The target was the bacterial small ribosomal subunit protein uS8.

Target sequence: MTDPIADMLTRMRNAIKAGHDRVEFPASKAKAGLCKVLKDEGYIRSFKIIAKSKNDIKIKVLFKEDAIVGLERVSKPGLRRYSGYSDIPRVISGLGTAIVSTSKGIISDREAKKLKVGGEILCNVW

Starting nanobody sequence: EVQLVESGGGLVQPGGSLRLSCAASGFSFKTGGMIGWVRRAPGKGEELVARIFLSGGTTSYADSVKGRFTISADISKNTAYLQMNSLRVEDTAVYYCAKQEPSKSFSSKIKVYWGQGTLVTVSS

This is the structural model for those sequences.
């Protein structure tokens, strides 16, 4: 797995396209941080960490009907994308959300601007 | 085909209130999606003011307006509202309504419809 975040986004897109109300994928701190932003911004209903075994820890996401319209990977292992807090590209004039990895954690572009921290732009959601 | 018409803007003194409306035609709020208000002041960029996800009522607000502005929607009237209380001079802007349609296809084309804007001026 060369891009676990891209894998997460692909699993989410595929589940939504298939009409499923949930999706699971391998857990990580970065993925949990992304899910936290998605929940706080209103894109998903909930998520939880599920330990199926000592070596099999998953995140389960419950979707909110008709909330997520798009998911786009921005920073990639082969081409990282960084930005200062004032330069984070807007997603649809602010209607969507950029999710940013910063020194203050994984947060939305709105929160990054409020806290005046920049970082790595992980993905866009709308 | 699809049209969003804002109304309710005008001149108001600081501390006053206005209620903006965004009436939709050519589609139904029953289909879900998201409605937002974006404002643009002279010499400044665009700022998301508020948004609401129609299929659950989850709302988000800019920090600059929290506690003062309330976004709502009446699905049966195909209309969204922005109640603006305790207005300040810095709230002066053109306010645009936008509606994002739901989609399961994840097309690279984003279906967002914009109104033409309504001017809000807060001045003594």
């Amino acid at each position: 797995m060369t891009d676990p975040i891209a894998d997460m986004l692909t699993r989410m897109r595929n589940a939504i396209k298939a009409g499923h109300d949930r999706v699971e994928f391998p857990a990580s701190k970065a993925k949990a941080g992304l899910c936290k932003v998605l929940k706080d911004e209103g894109y998903i209903r909930s998520f939880k960490i599920i330990a199926k075994s000592k070596n099999d820890i998953k995140i389960k996401v419950l979707f909110k009907e008709d909330a997520i319209v798009g998911l786009e990977r921005v920073s990639k292992p082969g081409l990282r994308r960084y930005s200062g807090y004032s330069d984070i590209p807007r997603v649809i004039s602010g209607l969507g959300t950029a999710i940013v990895s910063t020194s203050k954690g994984i947060i939305s572009d709105r929160e990054a601007k409020k806290l005046k921290v920049g970082g790595e732009i992980l993905c866009n959601v709308w | 085909e699809v049209q969003l018409v804002e109304s309710g803007g005008g001149l108001v003194q600081p501390g006053g209130s206005l209620r903006l409306s965004c009436a939709a035609s050519g589609f139904s709020f029953k289909t879900g999606g998201m409605i937002g208000w974006v404002r643009r002041a002279p010499g400044k960029g665009e700022e998301l003011v508020a948004r609401i996800f129609l299929s659950g009522g989850t709302t988000s607000y800019a920090d600059s307006v929290k506690g003062r502005f309330t976004i709502s929607a009446d699905i049966s009237k195909n209309t969204a509202y922005l109640q603006m209380n305790s207005l300040r001079v810095e709230d002066t802007a053109v306010y645009y309504c936008a509606k994002q349609e739901p989609s399961k296809s994840f097309s690279s084309k984003i279906k967002v419809y914009w109104g033409q804007g309504t001017l809000v001026t807060v001045s003594s």

All structures and outcomes described here came from a model's predictions, and none was measured in an experiment.

The first candidate put K104Y/S105W into CDR3 of the starting design, the initial incumbent. K104 had only grazed target I16, K17 and G19, and S105 had grazed K17. Predicted binding was weaker. Y104 found no steady partner, W105 merely brushed target K17, V69 and G70, and the binder's F106 lost its packing on target I68 and V69. The added rings may have crowded the loop out of position.

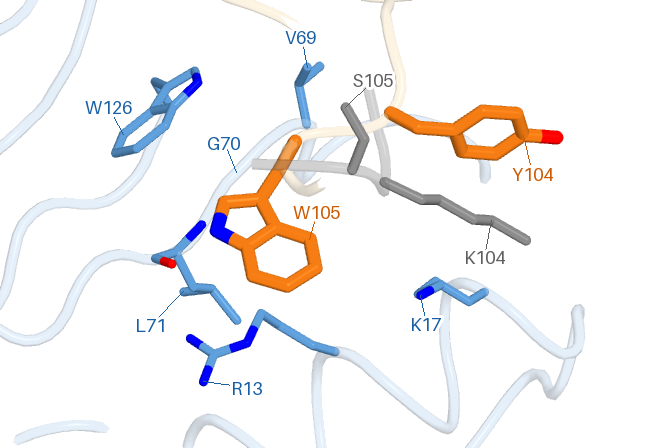
K104Y/S105W near target K17, V69 and G70, with the old binder laid onto the new pose; old side chains are gray, new ones orange and target residues blue. Throughout, dashed lines are the polar contacts of just the one model drawn; the discussion ignores those that don't recur across predictions.

Next came A98P/E101Q, also in CDR3, where A98 had rested on target L95 and E101 had skimmed target V69. Predicted binding stayed about the same, and the incumbent was kept. The binder's P98 and W114 sat more loosely on L95, while its G33 gained a backbone hydrogen bond with target D66 and its M34 reached target Y43 and W126. These gains and losses plausibly cancelled.

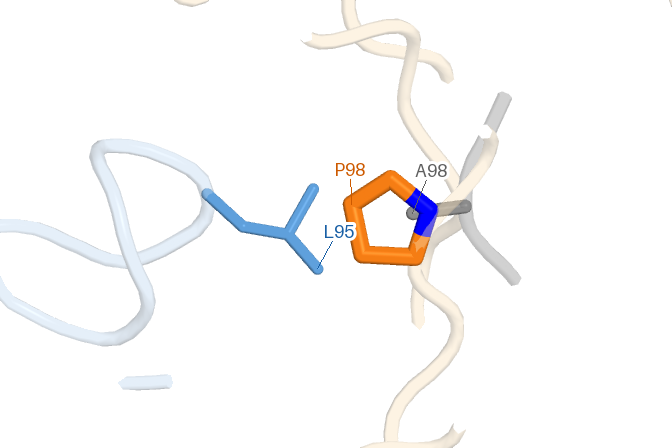
A98P beside target L95.

S55M/F106T replaced a CDR2 serine that hydrogen-bonded to the backbone of target E65, and a CDR3 phenylalanine that lay against target R13, I16, K17, I68, V69 and G70. The pair weakened predicted binding. M55, lacking a hydroxyl, only brushed target E65 and D66, and T106 kept just a glancing contact with K17. Threonine was probably too small to cover the ring's patch, though either swap could have contributed.

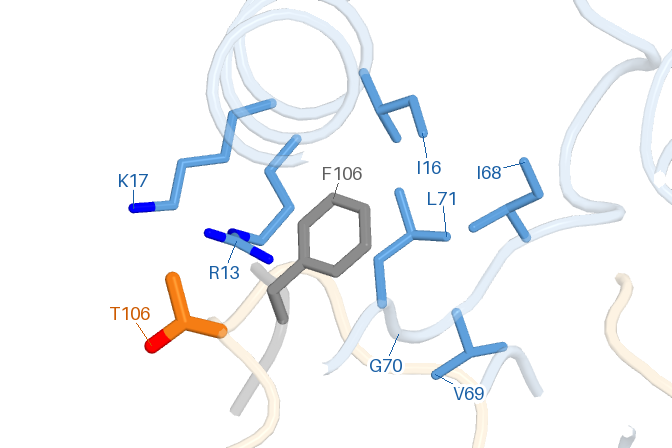
F106T among target R13, I16, K17, I68 and V69.

In P102D/S105R, the outgoing CDR3 proline had leaned on target D66, while the serine had hardly reached target K17. There was little change in predicted binding, so neither swap was kept. D102 had no steady contact, but R105 formed a salt bridge with target D66, hydrogen-bonded to the backbone of target I68 and lay against V69. The arginine may have made up for the lost proline contact and for looser packing around target L95.

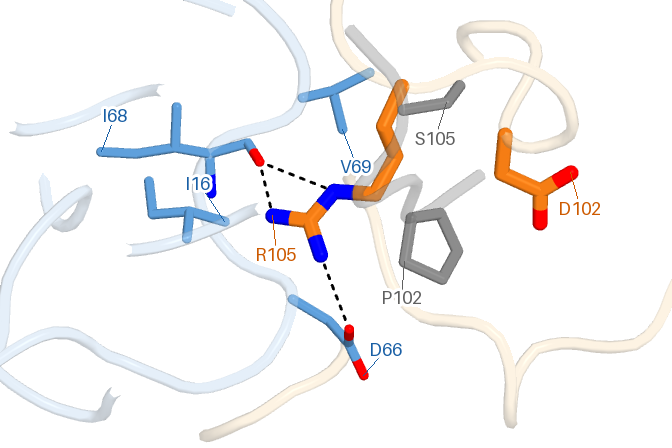
P102D/S105R with target D66, I68 and V69.

S103W/F106L changed a CDR3 serine that had skimmed target I68 and V69, along with the ring seated between those residues and the target helix bearing R13, I16 and K17. Predicted binding came out weaker. W103 only grazed V69, and L106 held no steady contact. Hydrophobicity alone seemed insufficient at position 106, where a broad, flat ring may fit better, although the tryptophan could also have shifted the loop.

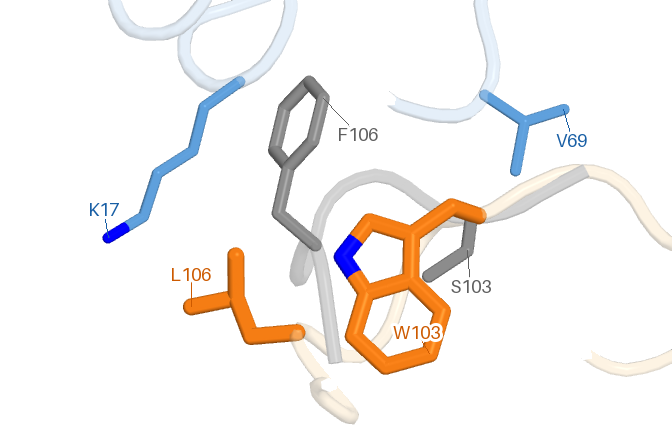
S103W/F106L near target K17 and V69, with the old binder laid onto the new pose.

Another CDR3 candidate, S105W/I110V, altered the serine at the edge of target K17 and an isoleucine resting on target I92 and W126. It was predicted to bind more weakly than the incumbent. W105 settled against target I16, I68 and V69, and V110 kept the isoleucine's partners. Elsewhere, the binder's E46, L48 and F53 lost contacts with target S93, L95 and A67, respectively. Accommodating the tryptophan may have tilted the binder, but the shorter valine could not be ruled out.

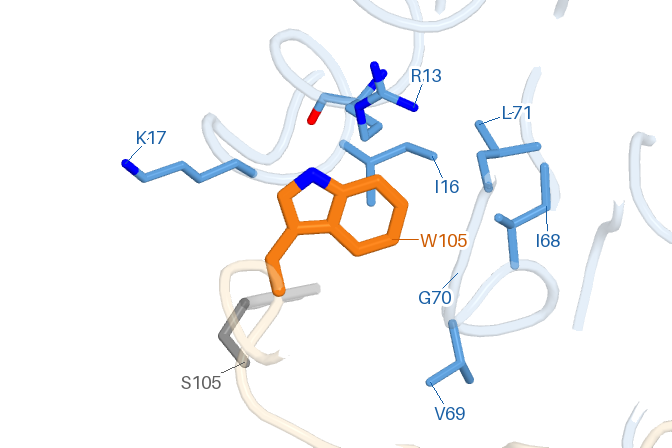
S105W against target I16, I68 and V69.

S103P/V112T involved CDR3 positions that had lightly touched target I68 and V69 (S103) and packed against target I92 (V112). Predicted binding was far weaker. P103 and the binder's I110 now met target V69, while T112 only brushed I92 and L95. These modest shifts did not explain so large a loss. Proline may have constrained the loop badly, or threonine's hydroxyl may have suited the nonpolar surface poorly.

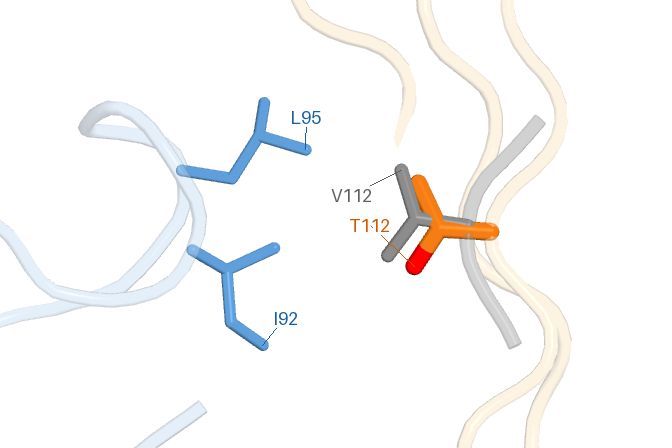
V112T beside target I92 and L95.

In CDR1, G33K/M34L replaced a glycine that grazed target D66 and a methionine that lay on target L95. Predicted binding held roughly level, leaving the incumbent in place. K33 hydrogen-bonded to the D66 backbone and reached target V69, and L34 preserved the L95 contact. Possibly offsetting the gains, the binder's S55 lost its bond to target E65, and its K66 came near the like-charged target K114.

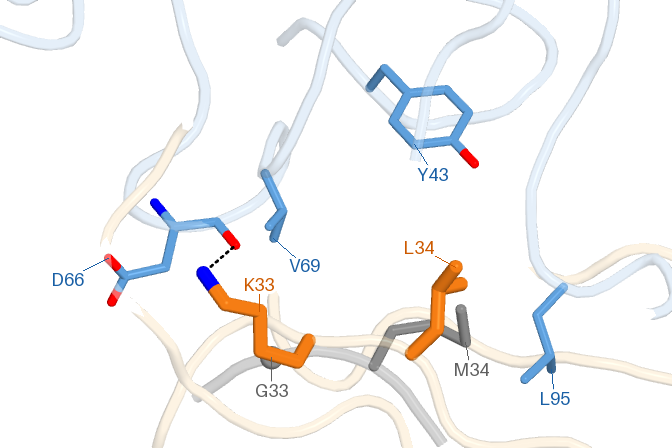
G33K/M34L with target D66, V69 and L95.

R51M/T58S fell in CDR2. R51 had formed a salt bridge with target E41 and hydrogen bonds to target Y43, T97 and the backbones of E41 and L95, despite lying near the positive target R110. T58 had touched target G42 and hydrogen-bonded to K64. The result was far weaker predicted binding, and the binder could not be placed reliably. Since serine retains a hydroxyl, the likelier cause was methionine's lack of arginine's charge and hydrogen-bond donors.

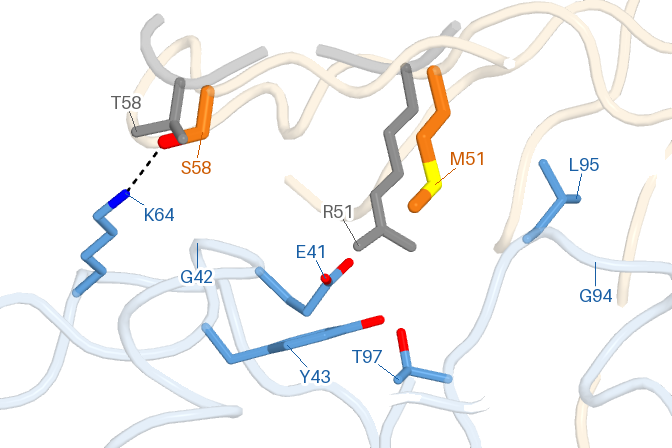
R51M/T58S with target E41, Y43, K64 and T97.

Q100R/I110M changed CDR3 residues that both lay against target W126, with Q100 also on V69 and I110 on I92. Binding was predicted to be much as before, and the swaps were dropped. R100 hydrogen-bonded to the backbones of target D66 and A67, keeping V69 but leaving W126, while M110 retained the isoleucine's partners. Position 100 apparently traded contacts, and position 110 tolerated another sizeable nonpolar side chain.

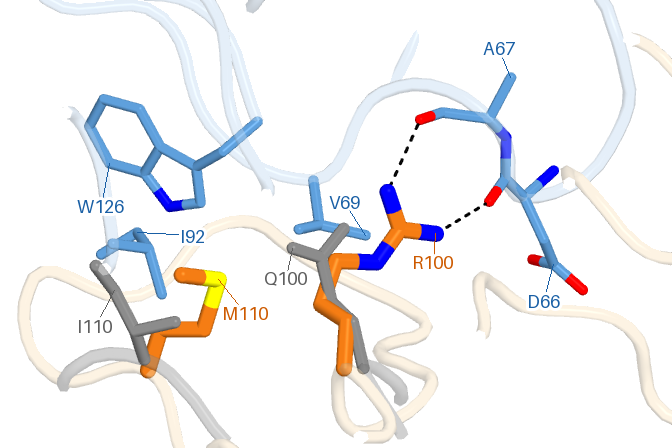
Q100R/I110M near target D66, A67, I92 and W126.

M34W/R51L exchanged the CDR1 methionine on target L95 and the CDR2 arginine bonded to target E41, Y43, L95 and T97. Predicted binding weakened sharply. No trustworthy arrangement of the complex emerged, so new contacts could not be read. Leucine presumably could not sustain the polar network, and tryptophan's bulk may have added to the difficulty.

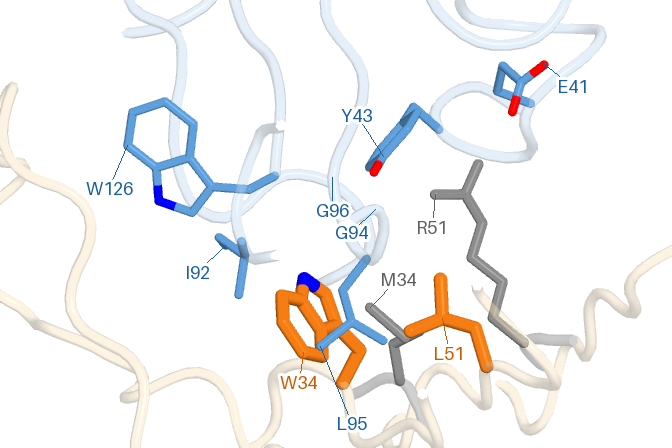
M34W/R51L among target E41, Y43, L95 and W126.

With R51W/T58N, the swaps fell on the arginine paired with target E41 and the threonine bonded to target K64. This candidate was far weaker in predicted binding, and its placement was uncertain. Tryptophan is large and can donate a hydrogen bond, but a rigid, neutral ring was probably a poor substitute for arginine's flexible, charged arm.

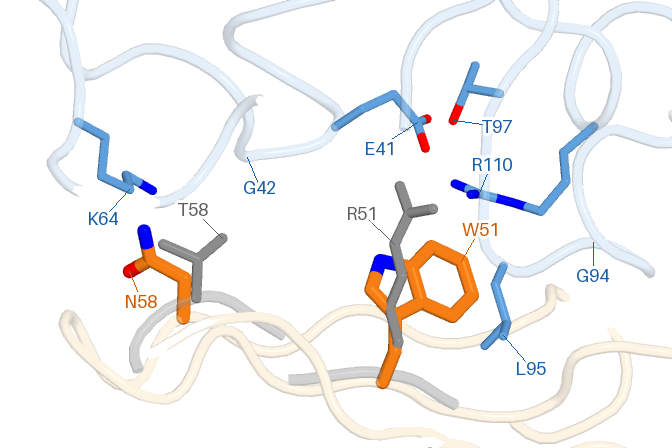
R51W/T58N laid onto the earlier design's pose, near target E41, K64, L95 and T97.

G33D/R51Y replaced the CDR1 glycine beside target D66 and the arginine linking target E41, Y43 and L95. A large drop in predicted binding followed, with no dependable docking. Tyrosine could not supply the salt bridge, and the new aspartate may also have been repelled by D66.

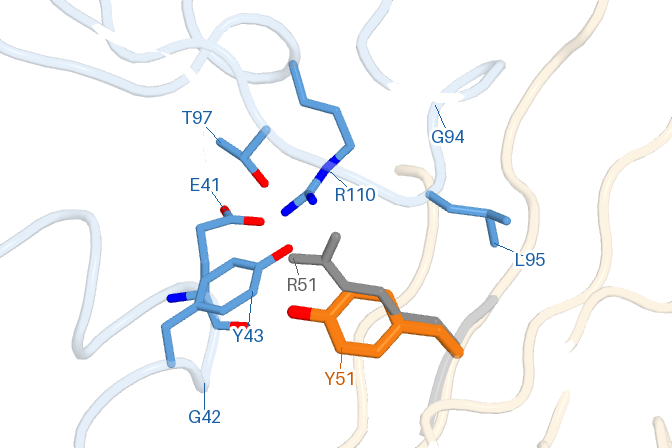
R51Y laid onto the earlier design's pose, near target E41, Y43 and L95.

G56S/S108G altered a CDR2 glycine and a CDR3 serine, neither of which had steadily touched the target. Predicted binding was stronger, and this candidate became the incumbent. S56 now rested on target K64, while G108 still had no steady partner. The binder's E46, S55 and V112 lost contacts with target S93, E65 and I92, so the contacts explained the gain poorly. The added K64 packing or a more flexible CDR3 might have helped.

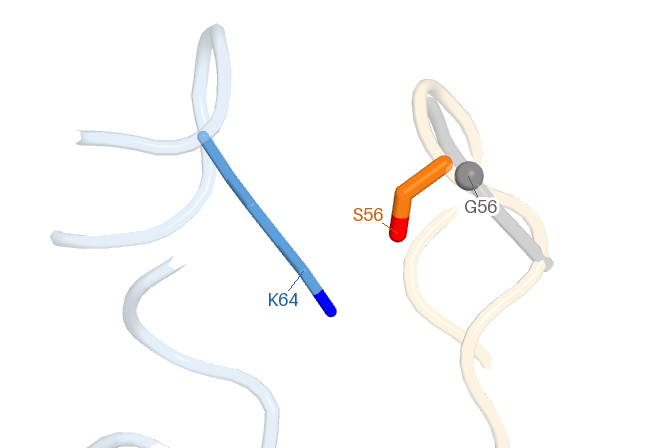
G56S beside target K64.

On that background came R51D/K104E. R51 still held its salt bridge and hydrogen bonds around target E41, and K104 in CDR3 now lay against target I16. Predicted binding became far weaker, and the model settled on no reliable complex. Aspartate likely both fell short of the arginine's partners and set a negative charge opposite E41, though the effect of K104E was not separable.

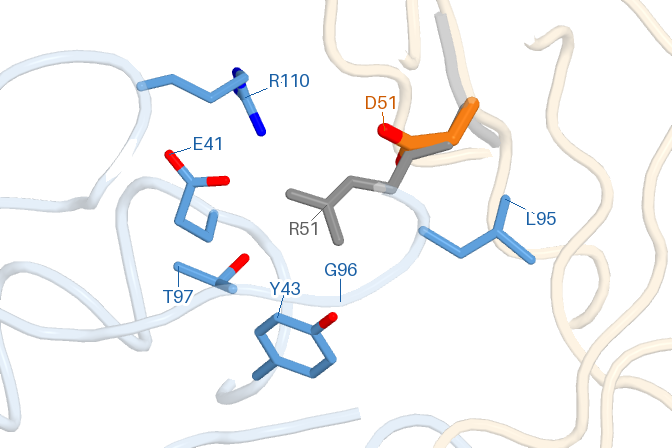
R51D laid onto the earlier design's pose, near target E41, Y43, T97 and R110.

E101K/K111E reversed two CDR3 charges. E101 had only skimmed target V69, and K111 had no steady target partner. The pair strengthened predicted binding and was carried forward. Neither new side chain gained a contact, but the binder's G33 made a backbone hydrogen bond with target D66, and its M34 reached target Y43 and W126. The binder's D63 also no longer sat near the target's own E111, a like charge. The benefit was probably indirect, perhaps through the shape of the loop.

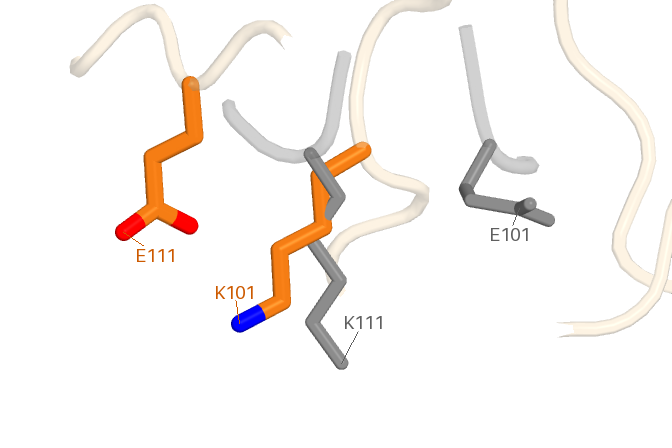
E101K/K111E, with no target residue close enough to be drawn.

M34I/V112A changed the CDR1 methionine, now against target Y43, L95 and W126, and the CDR3 valine on target I92. Stronger predicted binding made this the new incumbent. I34 kept Y43 and L95, and A112 still met I92. The binder's Q100 gained packing on I92 and W126, and its F106 gained a backbone hydrogen bond with target L71, although its R51 lost the bond to target T97. The more compact nonpolar side chains may together have let CDR3 settle closer.

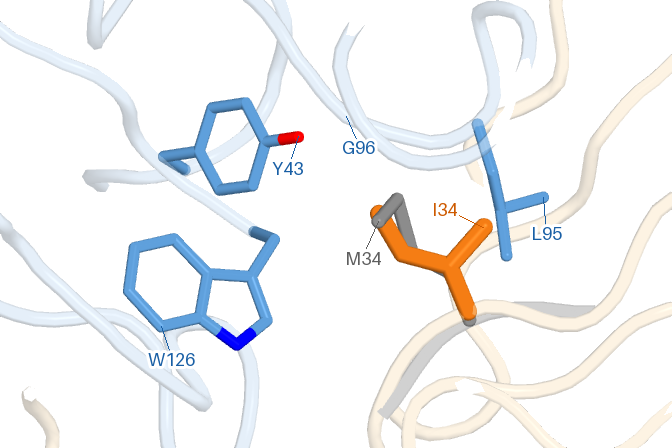
M34I with target Y43, L95 and W126.

That candidate was the best overall, carrying M34I/G56S/E101K/S108G/K111E/V112A. Its predicted binding was far stronger than the starting design's, and its interface was modelled with confidence.

Final sequence: EVQLVESGGGLVQPGGSLRLSCAASGFSFKTGGIIGWVRRAPGKGEELVARIFLSSGTTSYADSVKGRFTISADISKNTAYLQMNSLRVEDTAVYYCAKQKPSKSFSGKIEAYWGQGTLVTVSS

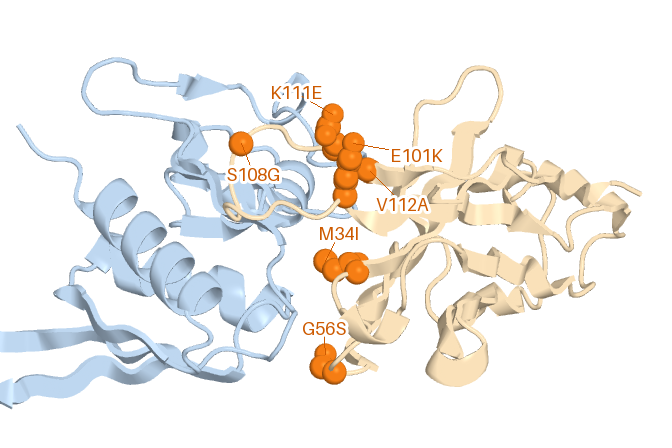
The whole final complex, with the target pale blue, the binder pale orange and side chains that differ from the start as orange spheres.

Taken together, the predictions favored two anchors on the binder: an arginine at 51, offering charge and hydrogen bonds to target E41, Y43 and the L95 backbone, and a phenylalanine at 106, covering target R13, I16, K17, I68 and V69. Predicted binding was far weaker whenever R51 was replaced and weaker whenever F106 was, although each swap came with another.

Around these anchors, the predictions favored nonpolar binder side chains at 34, 48, 110 and 112 for the target surface formed by I92, L95 and W126, with alanine sufficient at 112. The final binder also retained F53 on target Y43, and polar links from E46, S55, T58 and D63 to target S93, E65, K64 and K114. Besides loss of either anchor, the changes to avoid were those in the other disfavored pairs, notably large aromatics at binder positions 103 to 105 and S103P combined with V112T. Extra polar contacts alone did not ensure stronger predicted binding. The predicted gains came with compact side chains and changes at the margins of the interface that left both anchors in place.